Mutations in a minibinder against Acrasis kona ArgC

An arginine on a strand of the target, ArgC from Acrasis kona, stood out in a site otherwise made largely of serines, threonines and aliphatic side chains. The binder was a helical protein of 67 residues. All structures here were computed, and every change in binding was a prediction rather than a measurement.

Target sequence: MLKLITVALLLLHSHLITADYIDLLLEKELLYNTQGESMENSISYRLTNESIYLTSYDISNVNPSINIVSASLYITSQDIEEMKREGATEEESLTAQDSTISILLSAPFERSMSLTKISSGLSFISQHVIRKGETIAVDITDSIIYLQRSNSQDISLGFRIVGTTMTSFASRDYDARSSYIQIKCLNV

Starting binder sequence: SRRRRRRRRREERRVFRRLRRALRAGEVTDELLREALEHNPFLLNDALHEGGYSNAEVAAAFERAAQ

Computed backbone of the complex, before any changes:
Amino acid sequence: MLKLITVALLLLHSHLITADYIDLLLEKELLYNTQGESMENSISYRLTNESIYLTSYDISNVNPSINIVSASLYITSQDIEEMKREGATEEESLTAQDSTISILLSAPFERSMSLTKISSGLSFISQHVIRKGETIAVDITDSIIYLQRSNSQDISLGFRIVGTTMTSFASRDYDARSSYIQIKCLNV
Amino acid sequence: SRRRRRRRRREERRVFRRLRRALRAGEVTDELLREALEHNPFLLNDALHEGGYSNAEVAAAFERAAQ
């Protein structure tokens, strides 16, 4: 009898602890190449080993009192059909299905910044394989907590190709599958 | 041209092999950093982090290389 009541109370307590989710949508994006040329307001961004794709998300609503459990960056690579519709050549469309991408934490960026300034503000988070047409989830919990504790207004993330493949990302204005961040936190 | 692009890439690979070797040996010079910066700032950032530089050390290295 007493053991059953104790178990029931523990089960009731666990049901009172739930998770909330905060989605951070892509606010700014920029493609920069090794020649110092930049592109913004495009339908899509084609990433090669000669460029970096920069994204920015508003985190000002993730105040220090929120108990973060985890944070994931969701990235979708365009499939071959999407790339062809946007003018990819047959040669570009025949690159390997898989790309290895580096995910980098970036200092705040602006189109007017030099390539040197942008490059100096990058720090490595992780590496992942992404297949054309795939959505992957990247763990960025430590980066989000760091920025939360710093009362930062934005998080900026960079994507670079490792190797010689190419991948493409839809812009926020073109497709709902643009990159976004989801933060899992404890109920307040 | 295609030939010019291939030569540029070959020279870049050579510079970064030298940089990575110097990083492993603890013998990185400002001249080498400057040379790497001129070829590819993204690869310079990669190499310094792989070589164990902190974020602050990377930023300082870029400042020295740009002078």

That arginine, Arg160, lay near the target's strand residues Ser51, Ile52, Leu122 and Ser123 and a helix bearing Leu115, Thr116, Ser119 and Ser120. The binder met this surface mainly through helix 3. Each trial mutated the running best, initially the starting design, and was compared with it.

The first trial, R9Q, replaced a helix 1 arginine that formed a salt bridge with the target's Glu50. Predicted binding was essentially unchanged, and the mutation was not kept. Gln9 made no lasting contact, suggesting that the bridge contributed little.

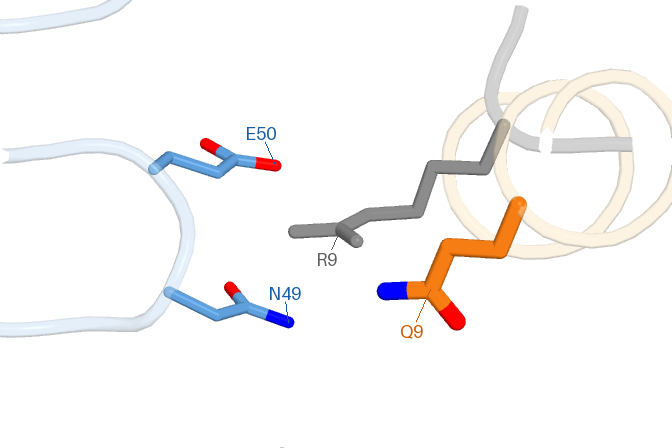
R9Q beside the target's Asn49 and Glu50, with the old side chain gray, the new one orange and target residues blue. Dashes in these pictures mark polar contacts in a single prediction; only those that persist from model to model count as bonds in the text.

N45L and V58N came next. Asn45, in helix 3, hydrogen-bonded to the backbone of the target's Ser119 and Leu122, while Val58, in helix 4, grazed its Ser120. Predicted affinity decreased sharply, and the variant could not be placed reliably. Leucine's side chain cannot form hydrogen bonds, a plausible cause, although V58N may have contributed.

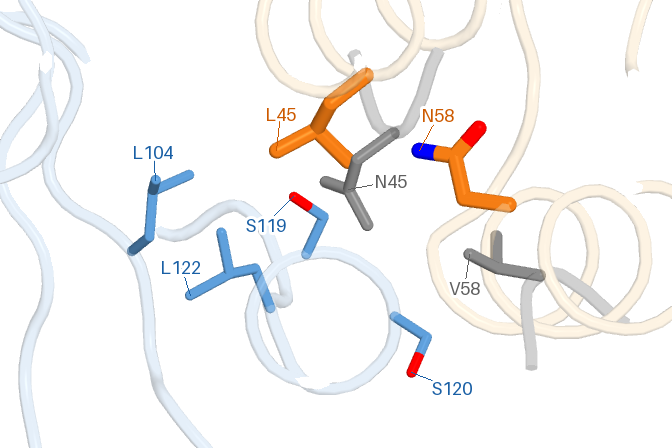
N45L and V58N with the target's Leu104, Ser119, Ser120 and Leu122.

N40L changed a loop residue that brushed the target's Thr34, and H49Y a helix 3 histidine that hydrogen-bonded to the target's Leu122 backbone and lay against Ser123. The result was a large predicted loss, with no dependable binding mode. Tyrosine may have been too long to preserve the histidine's bond, but the mutations were not separated.

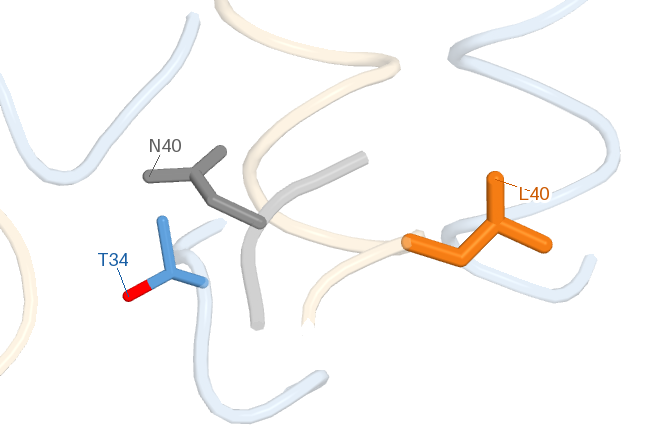
N40L near the target's Thr34, with the variant laid onto the earlier design's pose.

D46E lengthened the helix 3 acid that paired with the target's Arg160. Predicted affinity stayed about level, so the starting design remained the running best. Glu46 formed the same salt bridge, which apparently tolerated the extra methylene.

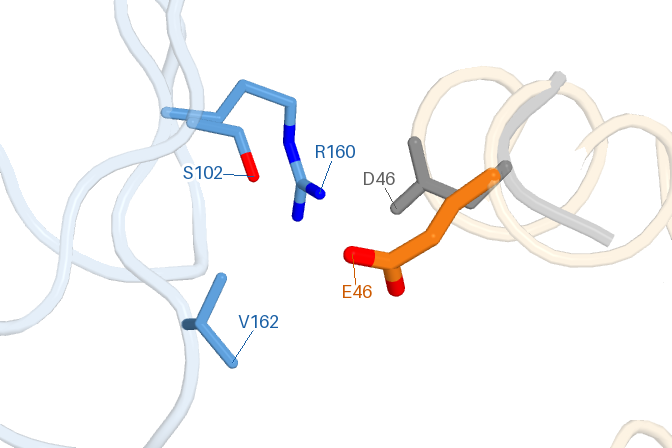
D46E with the target's Ser102, Arg160 and Val162.

P41W and F42V altered neighbors in helix 3. Pro41 rested against the target's Leu115, and Phe42 sat among its Thr34, Ser51, Ile52, Leu115, Ser119 and Arg160. The pair was predicted to impair binding severely, and its placement was uncertain. Tryptophan may have crowded the target helix, while valine may have underfilled the space beside it.

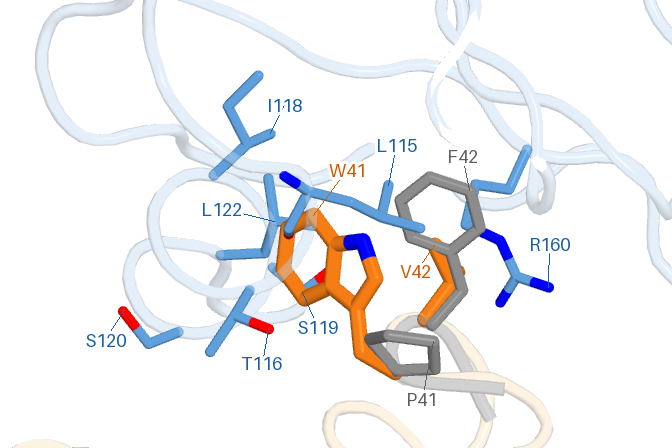
P41W and F42V laid onto the earlier design's pose, near target residues including Leu115, Ser119 and Arg160.

F42W enlarged that same central ring, and N55Q extended a loop residue at the edge of the target's Ser123. Predicted binding was weaker. No trustworthy complex emerged, so an overly bulky indole was only a possible explanation.

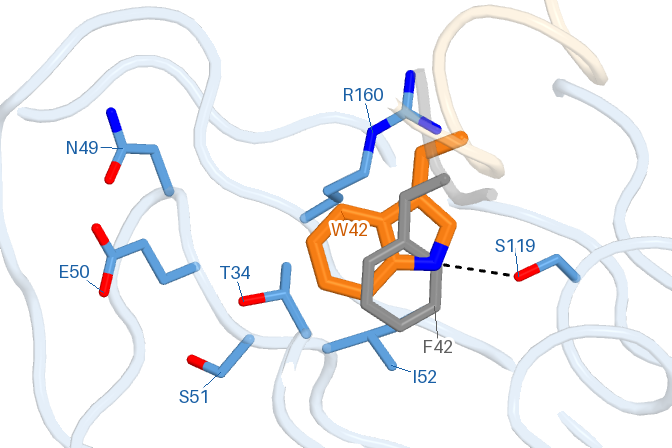
F42W among target residues including Thr34, Ser51, Ile52 and Arg160.

F42Y added a hydroxyl to the ring, while F62N replaced a helix 4 phenylalanine lying over the target's Ser119 and Ser120. A steep predicted loss followed, without a well-defined pose. Burying the hydroxyl or removing the nonpolar cover from the target helix could each have been costly.

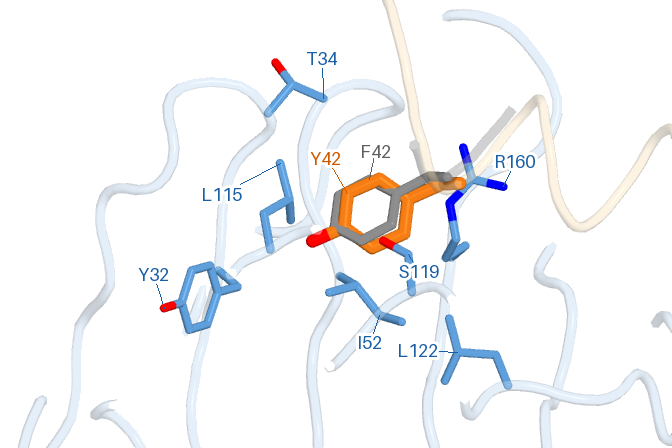
F42Y laid onto the earlier design's pose, near target residues including Thr34, Ile52, Leu115 and Arg160.

F42L, made alone, exchanged the ring wedged between the target's Ile52 and Leu115 for an aliphatic side chain. Predicted affinity increased, and the variant became the running best. Leu42 kept contact with the target's Ser51, Ile52, Leu115 and Arg160 but left Thr34 and Ser119. The binder's Pro41 now reached Thr116, its Asn55 met Ser123, and its His49 shifted from Ser123 to Phe124. The smaller side chain probably let helix 3 settle more comfortably while still filling the hydrophobic spot.

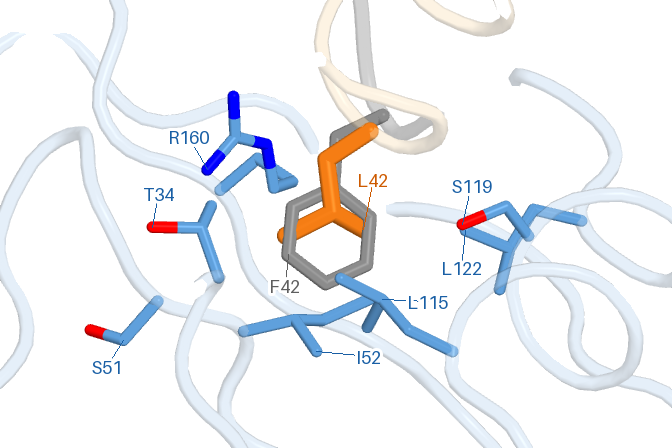
F42L among target residues including Ser51, Ile52, Leu115 and Arg160.

L37F and L42P replaced the helix 2 leucine touching the target's Thr116 and the newly installed central leucine. Predicted binding was far weaker, and the binder found no convincing position. Proline probably sacrificed nonpolar contact and may have distorted helix 3; the effect of Phe37 could not be separated.

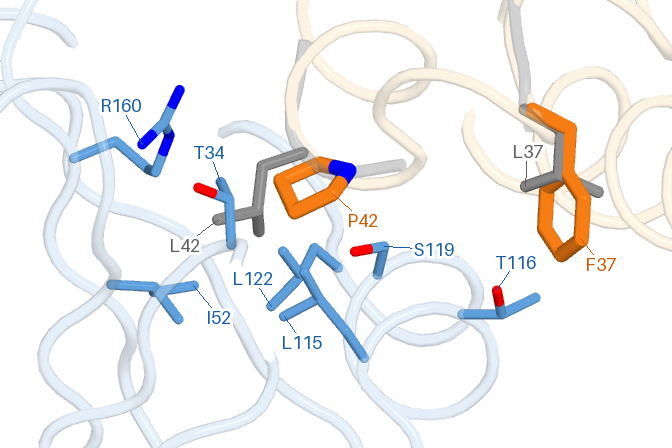
L37F and L42P laid onto the earlier design's pose, near target residues including Ile52, Leu115 and Thr116.

N45S shortened the residue bonded to the target's Ser119 backbone, and D46P removed the acid paired with its Arg160. Together they were predicted to impair binding greatly, leaving the pose unresolved. Serine may have fallen short of the backbone, and a proline within helix 3 probably disrupted it.

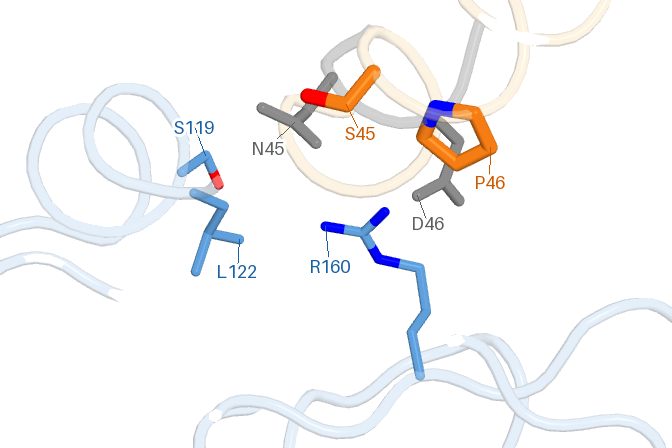
N45S and D46P with the target's Ser119, Leu122 and Arg160.

H49Q replaced the histidine now leaning on the target's Phe124. Predicted affinity decreased. Gln49 touched the same residue, so the contacts did not explain the loss, though a flat, rigid ring may have suited this spot better.

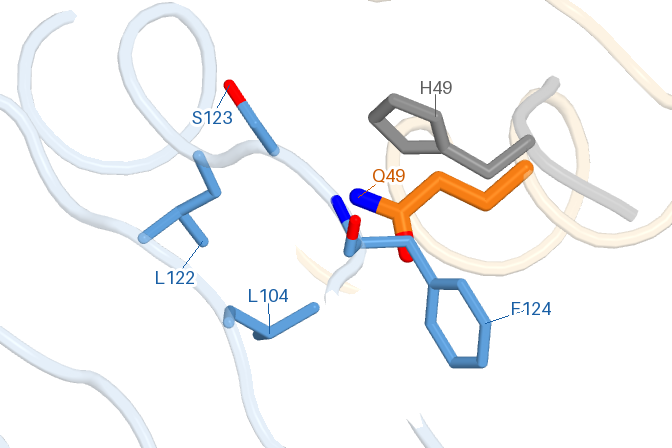
H49Q with the target's Leu104, Leu122, Ser123 and Phe124.

L42F restored the original ring in place of the leucine against the target's Ile52 and Leu115, and H49S cut back the histidine beside its Phe124. The predicted loss was large, and the docking was unreliable. Both mutations plausibly contributed, since leucine had outperformed phenylalanine and serine offered little reach.

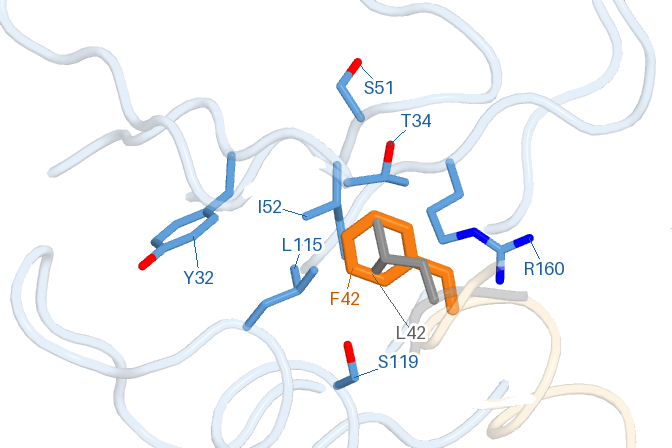
L42F among target residues including Thr34, Ile52, Leu115 and Arg160.

R9M removed the charge facing the target's Glu50, and F62L shrank the residue covering its Ser119 and Ser120. Binding was predicted to be weaker. Met9 only skimmed Glu50, and Leu62 retained only Ser120, although the backbone of the binder's Pro41 gained a hydrogen bond to Ser119. Given the neutral R9Q result, reduced coverage at position 62 seemed the likelier cause.

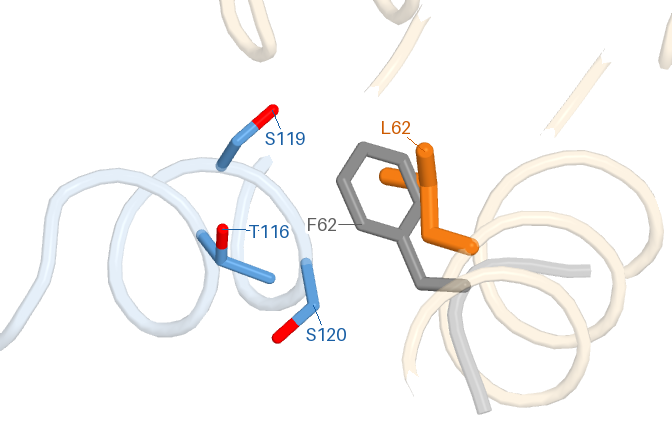
F62L with the target's Thr116, Ser119 and Ser120.

D46E and N55Q were then combined, lengthening the residues that met the target's Arg160 and Ser123, respectively. This brought a predicted gain, and both were carried forward. Glu46 kept the salt bridge, and Gln55 hydrogen-bonded to the target's Ser120 backbone. The binder's Asn45 settled against Ser119, and its His49 returned from Phe124 to Ser123. Glutamine's longer reach may have helped, but N55Q was never tested alone.

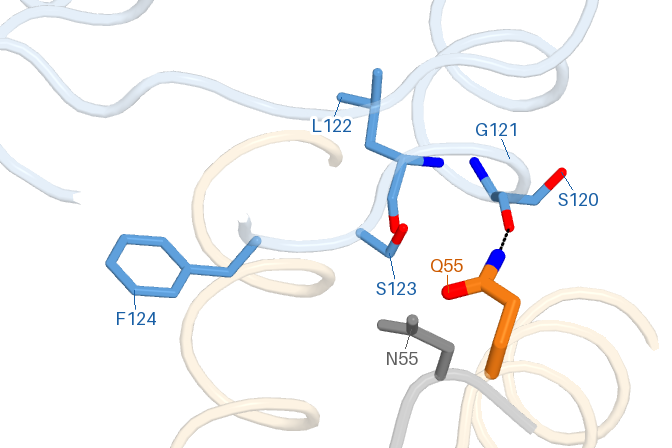
N55Q beside the target's Ser120, Gly121, Leu122, Ser123 and Phe124.

L43N, in helix 3, and A59P, in helix 4, changed residues in glancing contact with the target's Arg160 and Ser120, respectively. The pair was predicted to improve binding and entered the running best. Asn43 and the backbone of Leu42 both hydrogen-bonded to Arg160, while Pro59 remained marginal. The binder's Arg9 and Glu46 lost their salt bridges, and Gln55 lost its hydrogen bond. Neutral acceptors may have suited the target's arginine well, although an effect of proline on helix 4 could not be excluded.

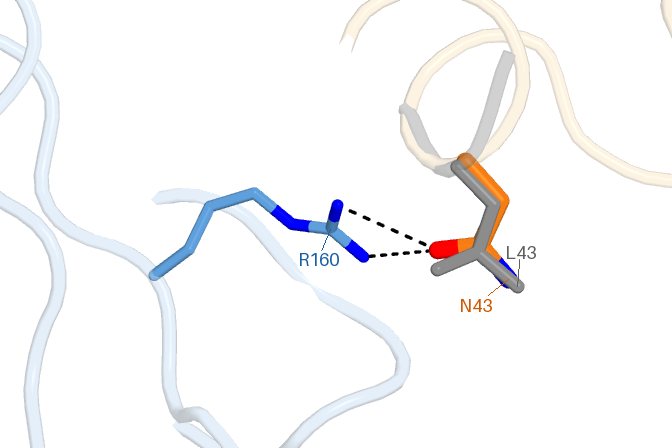
L43N beside the target's Arg160.

E46F replaced a glutamate now only just reaching the target's Arg160, and F62N again removed the ring over its Ser119 and Ser120. Predicted affinity decreased steeply, with no credible pose. Losing Phe62 was a plausible cause, consistent with the earlier trials there, but Phe46 could also have crowded the arginine.

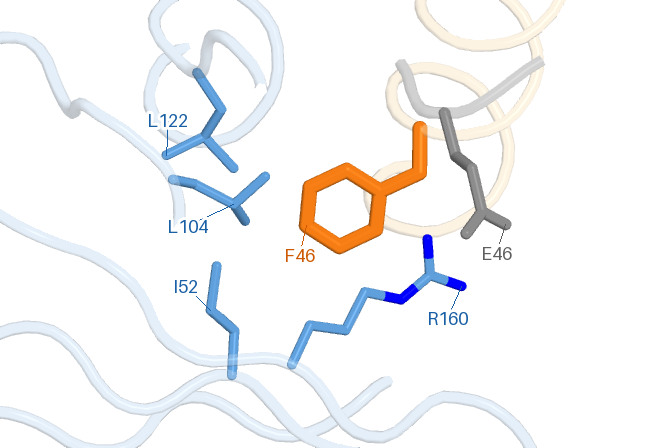
E46F with the target's Ile52, Leu104, Leu122 and Arg160.

R8E reversed a helix 1 charge on the fringe of the target's Gln35, and L42V shortened the leucine contacting its Ile52, Leu115 and Arg160. The outcome was a predicted loss. Glu8 made no persistent contact. Val42 touched the same residues as leucine but lacked the backbone hydrogen bond to Arg160, and the returning salt bridges from the binder's Arg9 and Glu46 did not compensate. The shorter, beta-branched valine may have seated the helix less well.

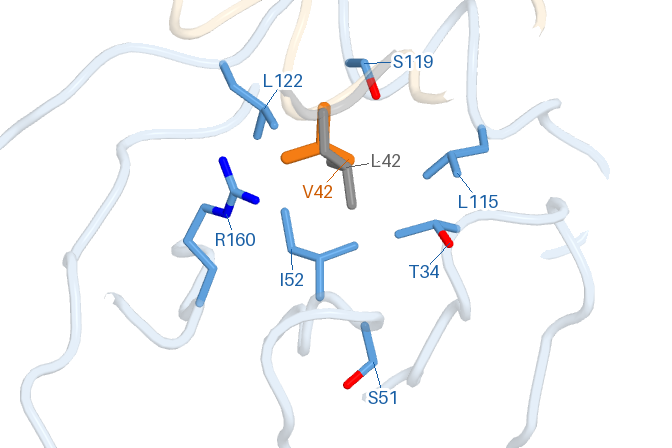
L42V among target residues including Ile52, Leu115 and Arg160.

R9E changed an arginine that no longer held on to the target, and L42F again replaced the leucine whose backbone bonded to the target's Arg160. Predicted binding was much weaker. Glu9 lay close to the target's Glu50, where like charges would repel. Phe42 regained its broad original contacts but lacked the backbone bond, so both mutations probably hurt.

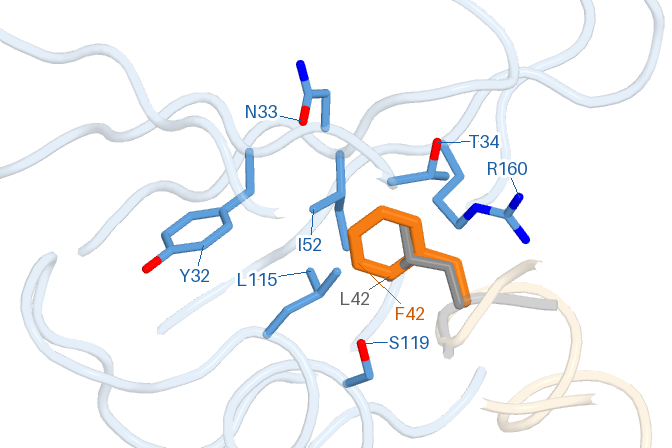
L42F among target residues including Thr34, Ile52, Leu115, Ser119 and Arg160.

The best design overall carried F42L, L43N, D46E, N55Q and A59P. Its predicted binding was far stronger than that of the starting design, and its interface was modelled with confidence.

Final binder sequence: SRRRRRRRRREERRVFRRLRRALRAGEVTDELLREALEHNPLNLNEALHEGGYSQAEVPAAFERAAQ

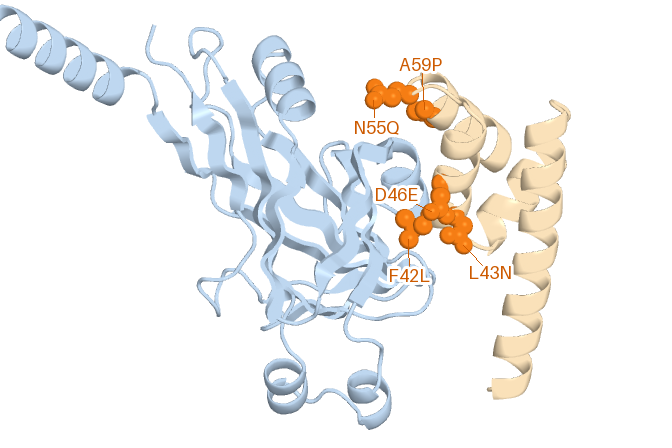
The final complex, with the target pale blue, the binder pale orange and side chains that differ from the start as orange spheres.

For this target, the predictions favored a medium-sized aliphatic residue at binder position 42, with leucine lying against the target's Ile52, Leu115 and Arg160. They favored hydrogen-bond acceptors facing Arg160, supplied by the binder's Asn43 and Leu42 backbone, while salt bridges from positions 9 and 46 appeared dispensable. The binder's Asn45 and His49 provided polar groups for the target backbone at Ser119 and Leu122, and its Leu37, Pro41 and Phe62 gave nonpolar cover to the target helix. Disfavored were aromatic or smaller residues at position 42, prolines at 42 or 46, replacement of Asn45, His49 or Phe62, and an acid near the target's Glu50, though most of these inferences rested on paired mutations.